Editing a minibinder against amicyanin

The target is amicyanin: MNITLIRQCARQLAIALAIKGLVGAMPSACAEEPAQQVAAVSAPVVSIDNFAFNKDTLTVPAGTKVTWTNHDDMLHTIVDETKSFKSDPLDSGDSFSHVFDKPGTYKYFCSLHPHMTGTIIVQ

The starting minibinder is: QQHKEEMKKEMKKEMKKYQKAFIKAQDNPEAAGFIMEQMMNFAAENWKEVFSKEEMRELLKEMMGSHLSEEDIEYVLNQ

Co-folded model of the target and the binder:
């Protein structure tokens, strides 16, 4: 199921419903926003442990600094699929940070372990 | 036991140097392939004194993921 697409549609639908006057009280409004866990958290951290990112998908507001910390005894990297950011090799205990200024969806992976993937959704 | 664990750490440290070079060379397939070959030769020459065969197979899978084929791994283990 395409949950990201559904969330985008729900946002547009909420606006249209306000114009339209409503299709009953609840349907779209209830369905919508929970998935947009836009928590303006203080500097979210993604841990790398056992060859996985502990947050498969992380949603943050534009301007958020996200930090990755490697807890494995193996090297990992953080590489954006469109190459808008790329870390140096992270040994055990090393960290990499990136500030996400522009809204969008950023899929990233470890270049040594390409099946290790994650997603940052910037809103 | 402590001596063997130190040998494992030193070998992993050396292999990490090859991994770092591989990461830097990924935009050049010929250079990346050469670095991978050098890492495999280092591993093949040194692993038997340090790791069991099963330990070495797992280490190669963990360090390089899908960048090493099963054939590459067996080459290292059978030297």
């Amino acid at each position: 199921m395409n949950i990201t697409l559904i969330r985008q549609c729900a946002r547009q639908l909420a606006i249209a419903l306000a114009i339209k006057g409503l299709v009953g009280a609840m349907p779209s409004a209830c369905a919508e926003e929970p998935a947009q866990q836009v928590a303006a958290v203080s500097a979210p951290v993604v841990s790398i442990d056992n060859f996985a990112f502990n947050k498969d998908t992380l949603t943050v507001p534009a301007g958020t600094k996200v930090t990755w910390t490697n807890h494995d005894d193996m090297l990992h990297t953080i590489v954006d699929e469109t190459k808008s950011f790329k870390s140096d090799p992270l040994d055990s205990g090393d960290s990499f940070s990136h500030v996400f200024d522009k809204p969008g969806t950023y899929k990233y992976f470890c270049s040594l372990h390409p099946h290790m993937t994650g997603t940052i959704i910037v809103q | 036991q402590q001596h063997k664990e130190e040998m494992k750490k030193e070998m992993k440290k050396e292999m990490k140097k090859y991994q770092k070079a591989f990461i830097k060379a990924q935009d050049n397939p010929e250079a990346a392939g050469f670095i991978m070959e050098q890492m495999m030769n280092f591993a093949a020459e040194n692993w038997k004194e340090v790791f069991s065969k099963e330990e070495m197979r797992e280490l190669l899978k963990e360090m390089m993921g899908s960048h090493l084929s099963e054939e590459d791994i067996e080459y290292v283990l059978n030297q």

All structures and outcomes here come from computational predictions of the interface, not from measurements.

The first step is K16V/M63Q. The binder's K16, in helix 1, forms salt bridges with target D73 and D91, hydrogen bonds to the D73 backbone and lies against L75, while its M63, in helix 3, touches target M74. The predicted effect is strongly negative. The model cannot place the variant with confidence, plausibly because both a charge pairing and a hydrophobic contact are removed, though their shares cannot be separated.

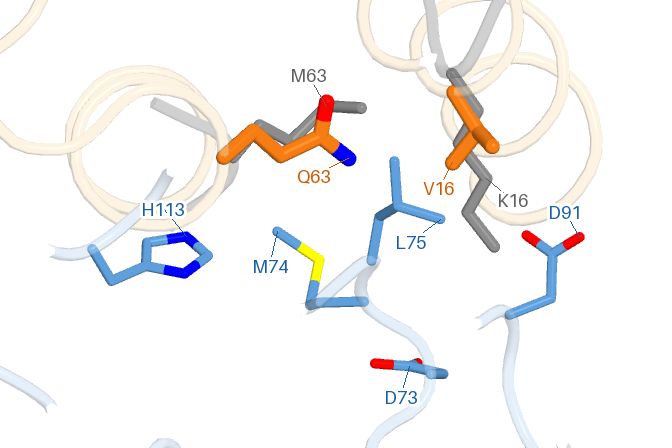
K16V/M63Q near target D73, M74, L75 and D91, with old side chains gray, new ones orange and target residues blue. Dashes in these pictures mark polar contacts in a single prediction; the text follows the consensus of the predictions, so the two can differ.

Next comes S66D/H67Y, in a binder loop. S66 grazes target P114, and H67 touches target L112 and hydrogen bonds to the S111 backbone. The modelled interaction gets stronger, and this becomes the running best. In a shifted pose, D66 rests on target P114 and hydrogen bonds to H115, while Y67 keeps the backbone bond and meets target L13, L112 and P114. Fuller coverage of this surface probably helps, but neither edit can be credited alone.

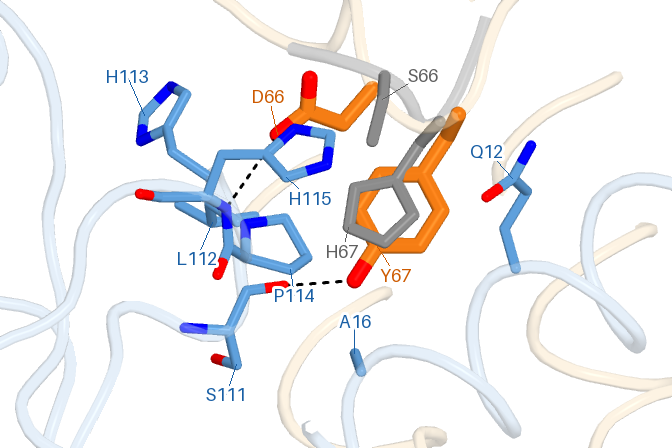
S66D/H67Y near target S111, L112, P114 and H115, with the old binder laid onto the new pose.

M63G removes the helix 3 side chain that touches target M74. This is predicted to impair binding severely, so methionine stays. Glycine only brushes target M74, L112 and H113; it likely leaves a gap and may also loosen the helix.

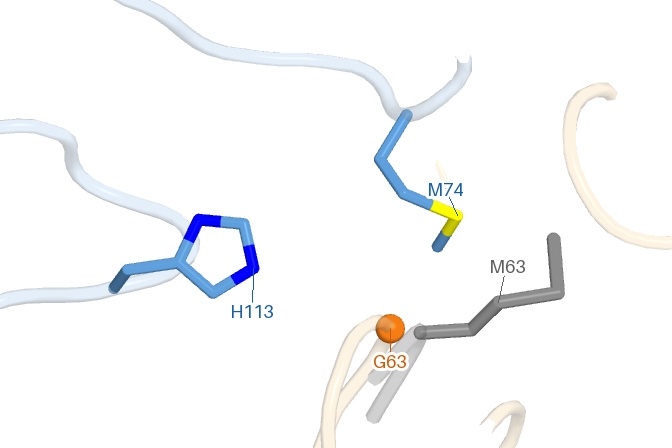
M63G beside target M74 and H113.

In helix 2, M36Q replaces a methionine that contacts target C9. The prediction is essentially unchanged, and the edit is not kept. Glutamine finds no lasting partner on the target, suggesting that the C9 contact matters little.

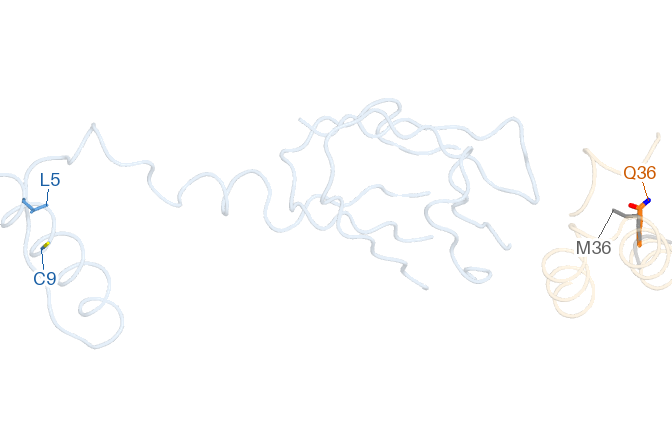
M36Q with target L5 and C9.

D66P changes the loop aspartate that meets target P114 and bonds to H115. By the model, this variant is less likely to bind, and it is dropped. Proline touches target L112 and P114, but the pose moves and binder Y67 comes off P114. The missing hydrogen bond and a stiffer backbone could both contribute.

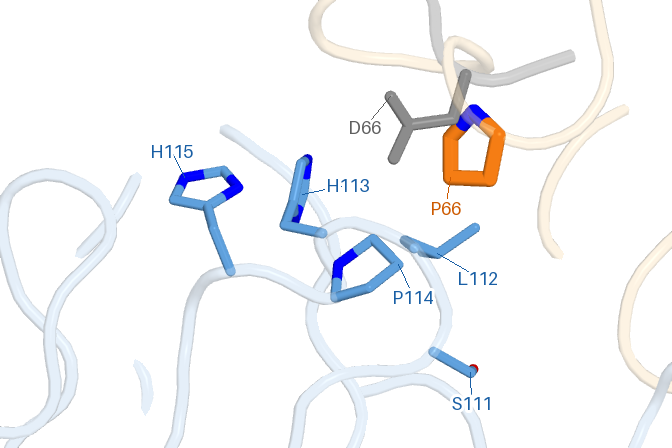
D66P beside target L112, P114 and H115.

M36I again replaces the helix 2 methionine next to target C9. The predicted effect is positive, and the edit joins the running best. Isoleucine has no steady target contact itself, but binder F22 now reaches target L112 and binder Q26 bonds to the target S111 backbone, while binder M64 leaves L112. The benefit may be indirect, through the way the binder's helices sit together.

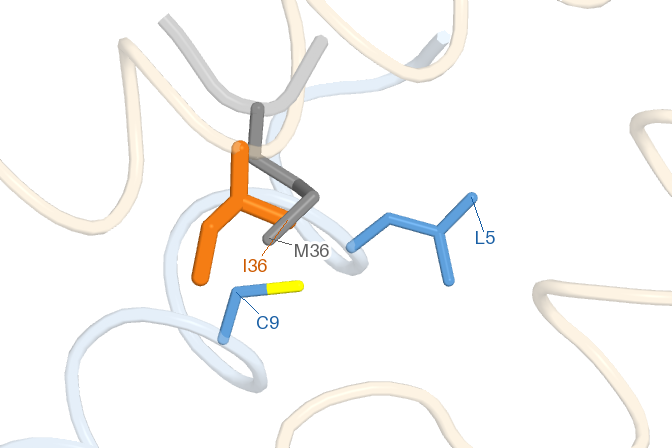
M36I with target L5 and C9.

E5K/Y67G pairs a helix 1 position that makes no regular target contact with the loop tyrosine that engages target S111, L112 and P114. The modelled interaction gets much weaker, and both edits are discarded. Neither new residue holds the target, the pose changes, and binder D66 slips off target P114. Loss of the ring is the likelier cause, although it is not tested alone.

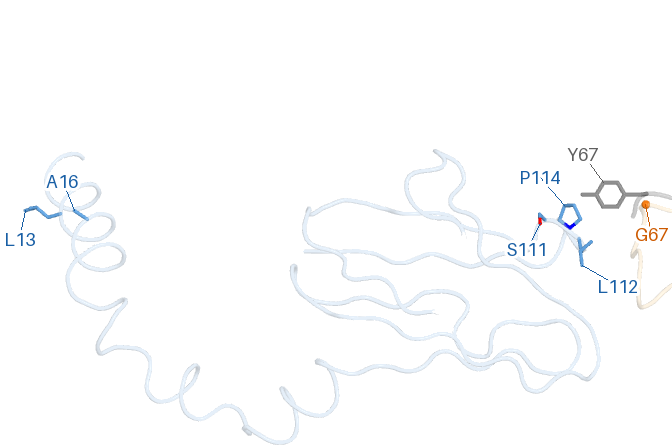
Y67G near target S111, L112 and P114.

In Q26R/E30K, the loop glutamine being replaced bonds to both backbone and side chain of target S111, while E30, in helix 2, has no consistent partner. The pair is predicted to impair binding and is set aside. R26 still touches S111 but sits near target K86, and K30 stays unengaged. Repulsion between like charges is a plausible explanation.

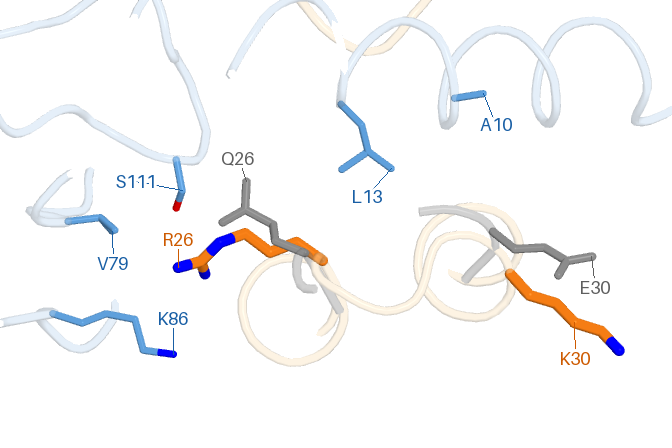
Q26R/E30K with target V79, K86 and S111.

Q26L gives the same S111-bonding position a nonpolar side chain. The model makes this design more likely to bind, and it becomes the running best. Leucine only skims target S111, so the contacts do not explain the gain, but the glutamine's hydrogen bonds appear dispensable.

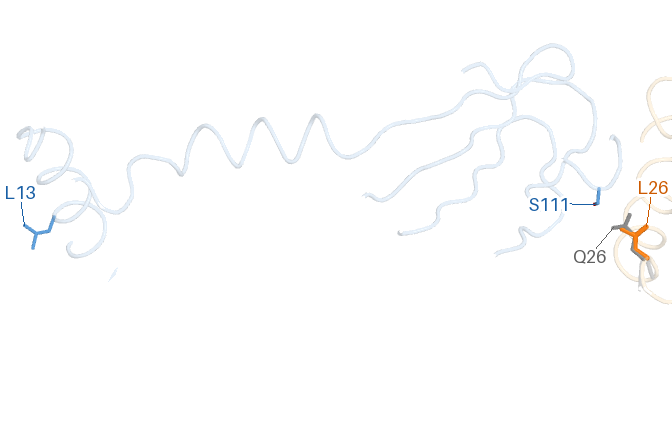
Q26L near target L13 and S111.

I23M alters a helix 1 residue nestled among target T77, P89 and L112. The predicted effect is sharply negative, and isoleucine is retained. Methionine loses T77, and as the pose shifts, binder K20, F22 and Y67 lose target P89, L112 and P114, respectively. This site seems to need a compact, branched shape as well as hydrophobicity.

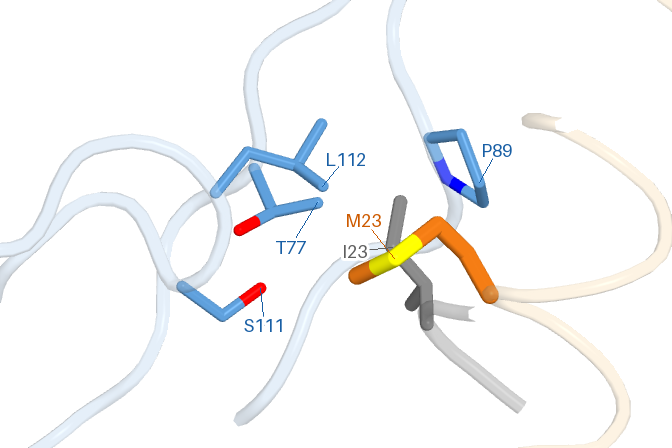
I23M among target T77, P89 and L112.

K16R/K20T edits two helix 1 lysines, the first paired with target D73 and D91, the second lying across target L75 and P89. Modelled binding becomes far weaker, so both lysines stay. Arginine preserves the salt bridges and backbone bond in an altered pose, whereas threonine hardly reaches L75. Losing the long aliphatic stem of K20 may be responsible, but the bulkier arginine could also be at fault.

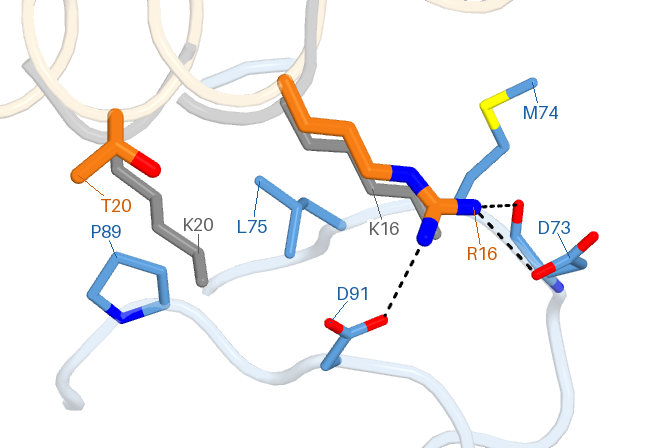
K16R/K20T with target D73, L75, P89 and D91.

D66K reverses the charge of the loop residue that contacts target P114 and H115. It is predicted to impair binding and is not carried forward. The binder repositions, with lysine touching P114 but making no bond to H115. Proline lost that bond too, which suggests it is worth having.

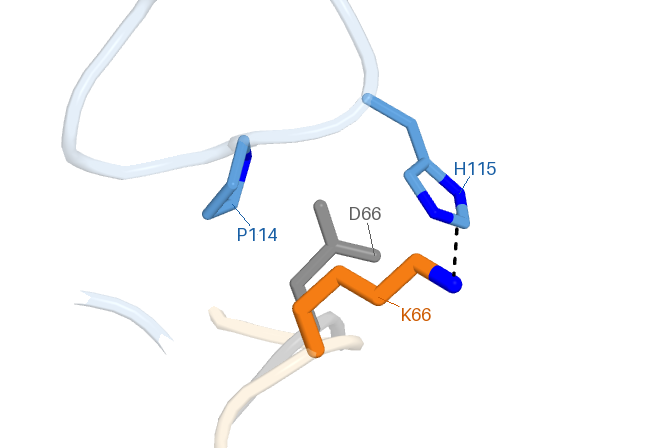
D66K near target P114 and H115, with the old binder laid onto the new pose.

Y67F takes the hydroxyl off the loop tyrosine that bonds to the target S111 backbone and covers L112 and P114. The predicted effect is about neutral, so the running best keeps tyrosine. Phenylalanine loses the bond but retains both nonpolar contacts and, in a shifted pose, adds target I15 and A18. The ring may be what counts, or the new contacts may compensate.

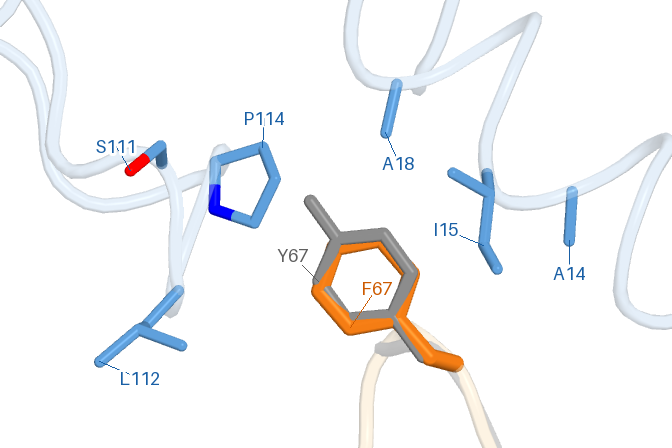
Y67F near target I15, A18, S111, L112 and P114, with the old binder laid onto the new pose.

K16H changes just the helix 1 lysine that bridges target D73 and D91. The variant is much less likely to bind, by the model, and is rejected. Histidine keeps only target L75, and the pose moves. It is probably too short and too weakly charged for the two aspartates, and a new salt bridge from binder K20 to D91 does not make up the loss.

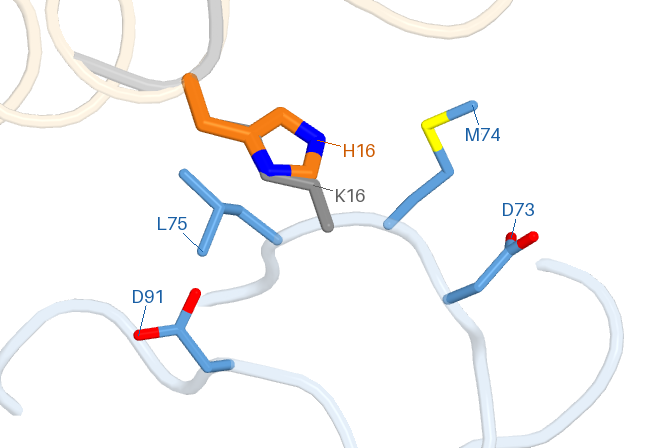
K16H near target D73, L75 and D91, with the old binder laid onto the new pose.

M63V shortens the helix 3 side chain resting on target M74. The modelled interaction weakens, and the running best stands. With the binder displaced, valine makes only glancing contact with target M74 and H113. As with glycine, insufficient reach is a likely reason.

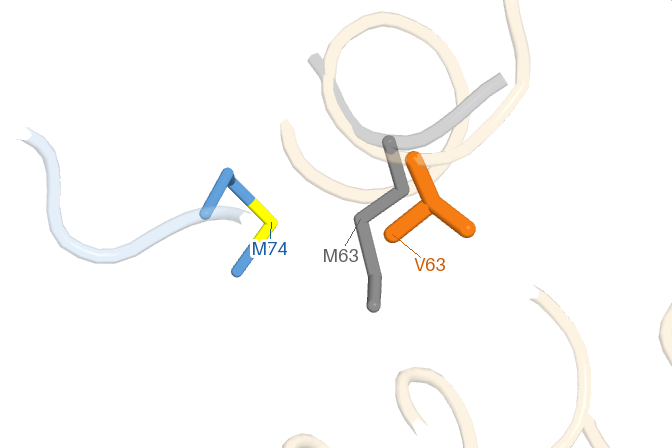
M63V beside target M74, with the old binder laid onto the new pose.

K16L puts a hydrophobic residue in place of the helix 1 lysine that engages target D73, L75 and D91. The predicted effect is heavily negative, and lysine stays. No reliable bound arrangement emerges, consistent with the two aspartates needing a positive partner.

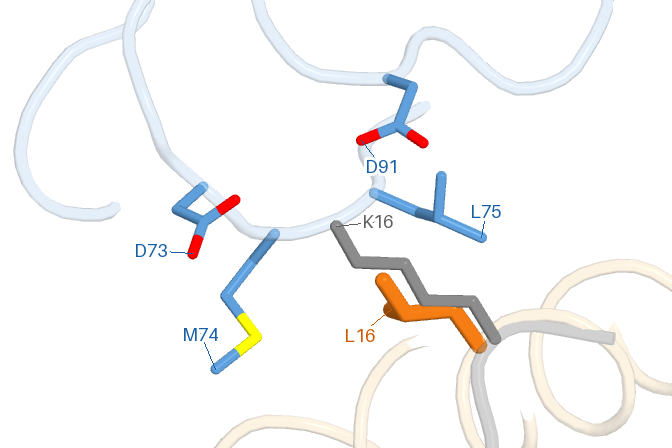
K16L near target D73, L75 and D91, with the variant laid onto the earlier design's pose.

The best design overall carries Q26L/M36I/S66D/H67Y. It is predicted to bind far better than the start, with a confidently modelled interface.

Its sequence is: QQHKEEMKKEMKKEMKKYQKAFIKALDNPEAAGFIIEQMMNFAAENWKEVFSKEEMRELLKEMMGDYLSEEDIEYVLNQ

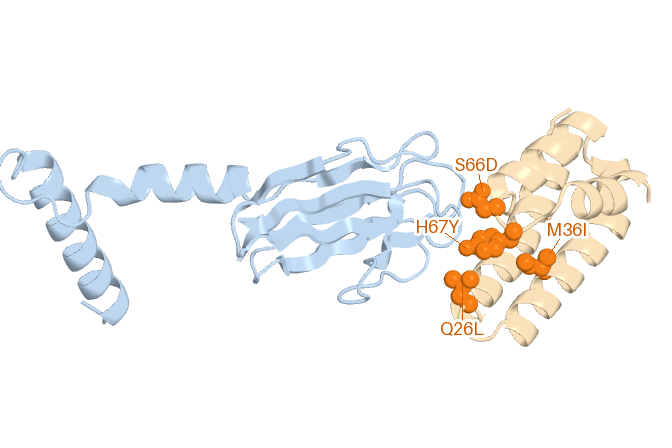
The final complex, with the target pale blue, the binder pale orange and the side chains of Q26L/M36I/S66D/H67Y as orange spheres.

Against this mostly loop-built surface of amicyanin, the predictions favor a lysine at binder position 16 to pair with target D73 and D91, and a branched isoleucine at 23 to fit among target T77, P89 and L112. Binder Q19, K20 and F22 fill in around target L75, P89 and L112. In helix 3, the long, nonpolar M63 is favored against target M74, while binder E62 meets target F51, M74 and H113. The binder loop does best with a hydrogen-bonding aspartate at 66 for target H115 and an aromatic ring at 67 over target L112 and P114. Leucine at binder position 26 and isoleucine at 36 are favored despite little direct contact.

In the binder, the predictions argue against an uncharged residue at 16, methionine at 23, short side chains at 63, and proline or lysine at 66. Less certainly, since these came in paired edits, they also disfavor shortening K20, removing the ring at 67, and placing a positive charge near target K86.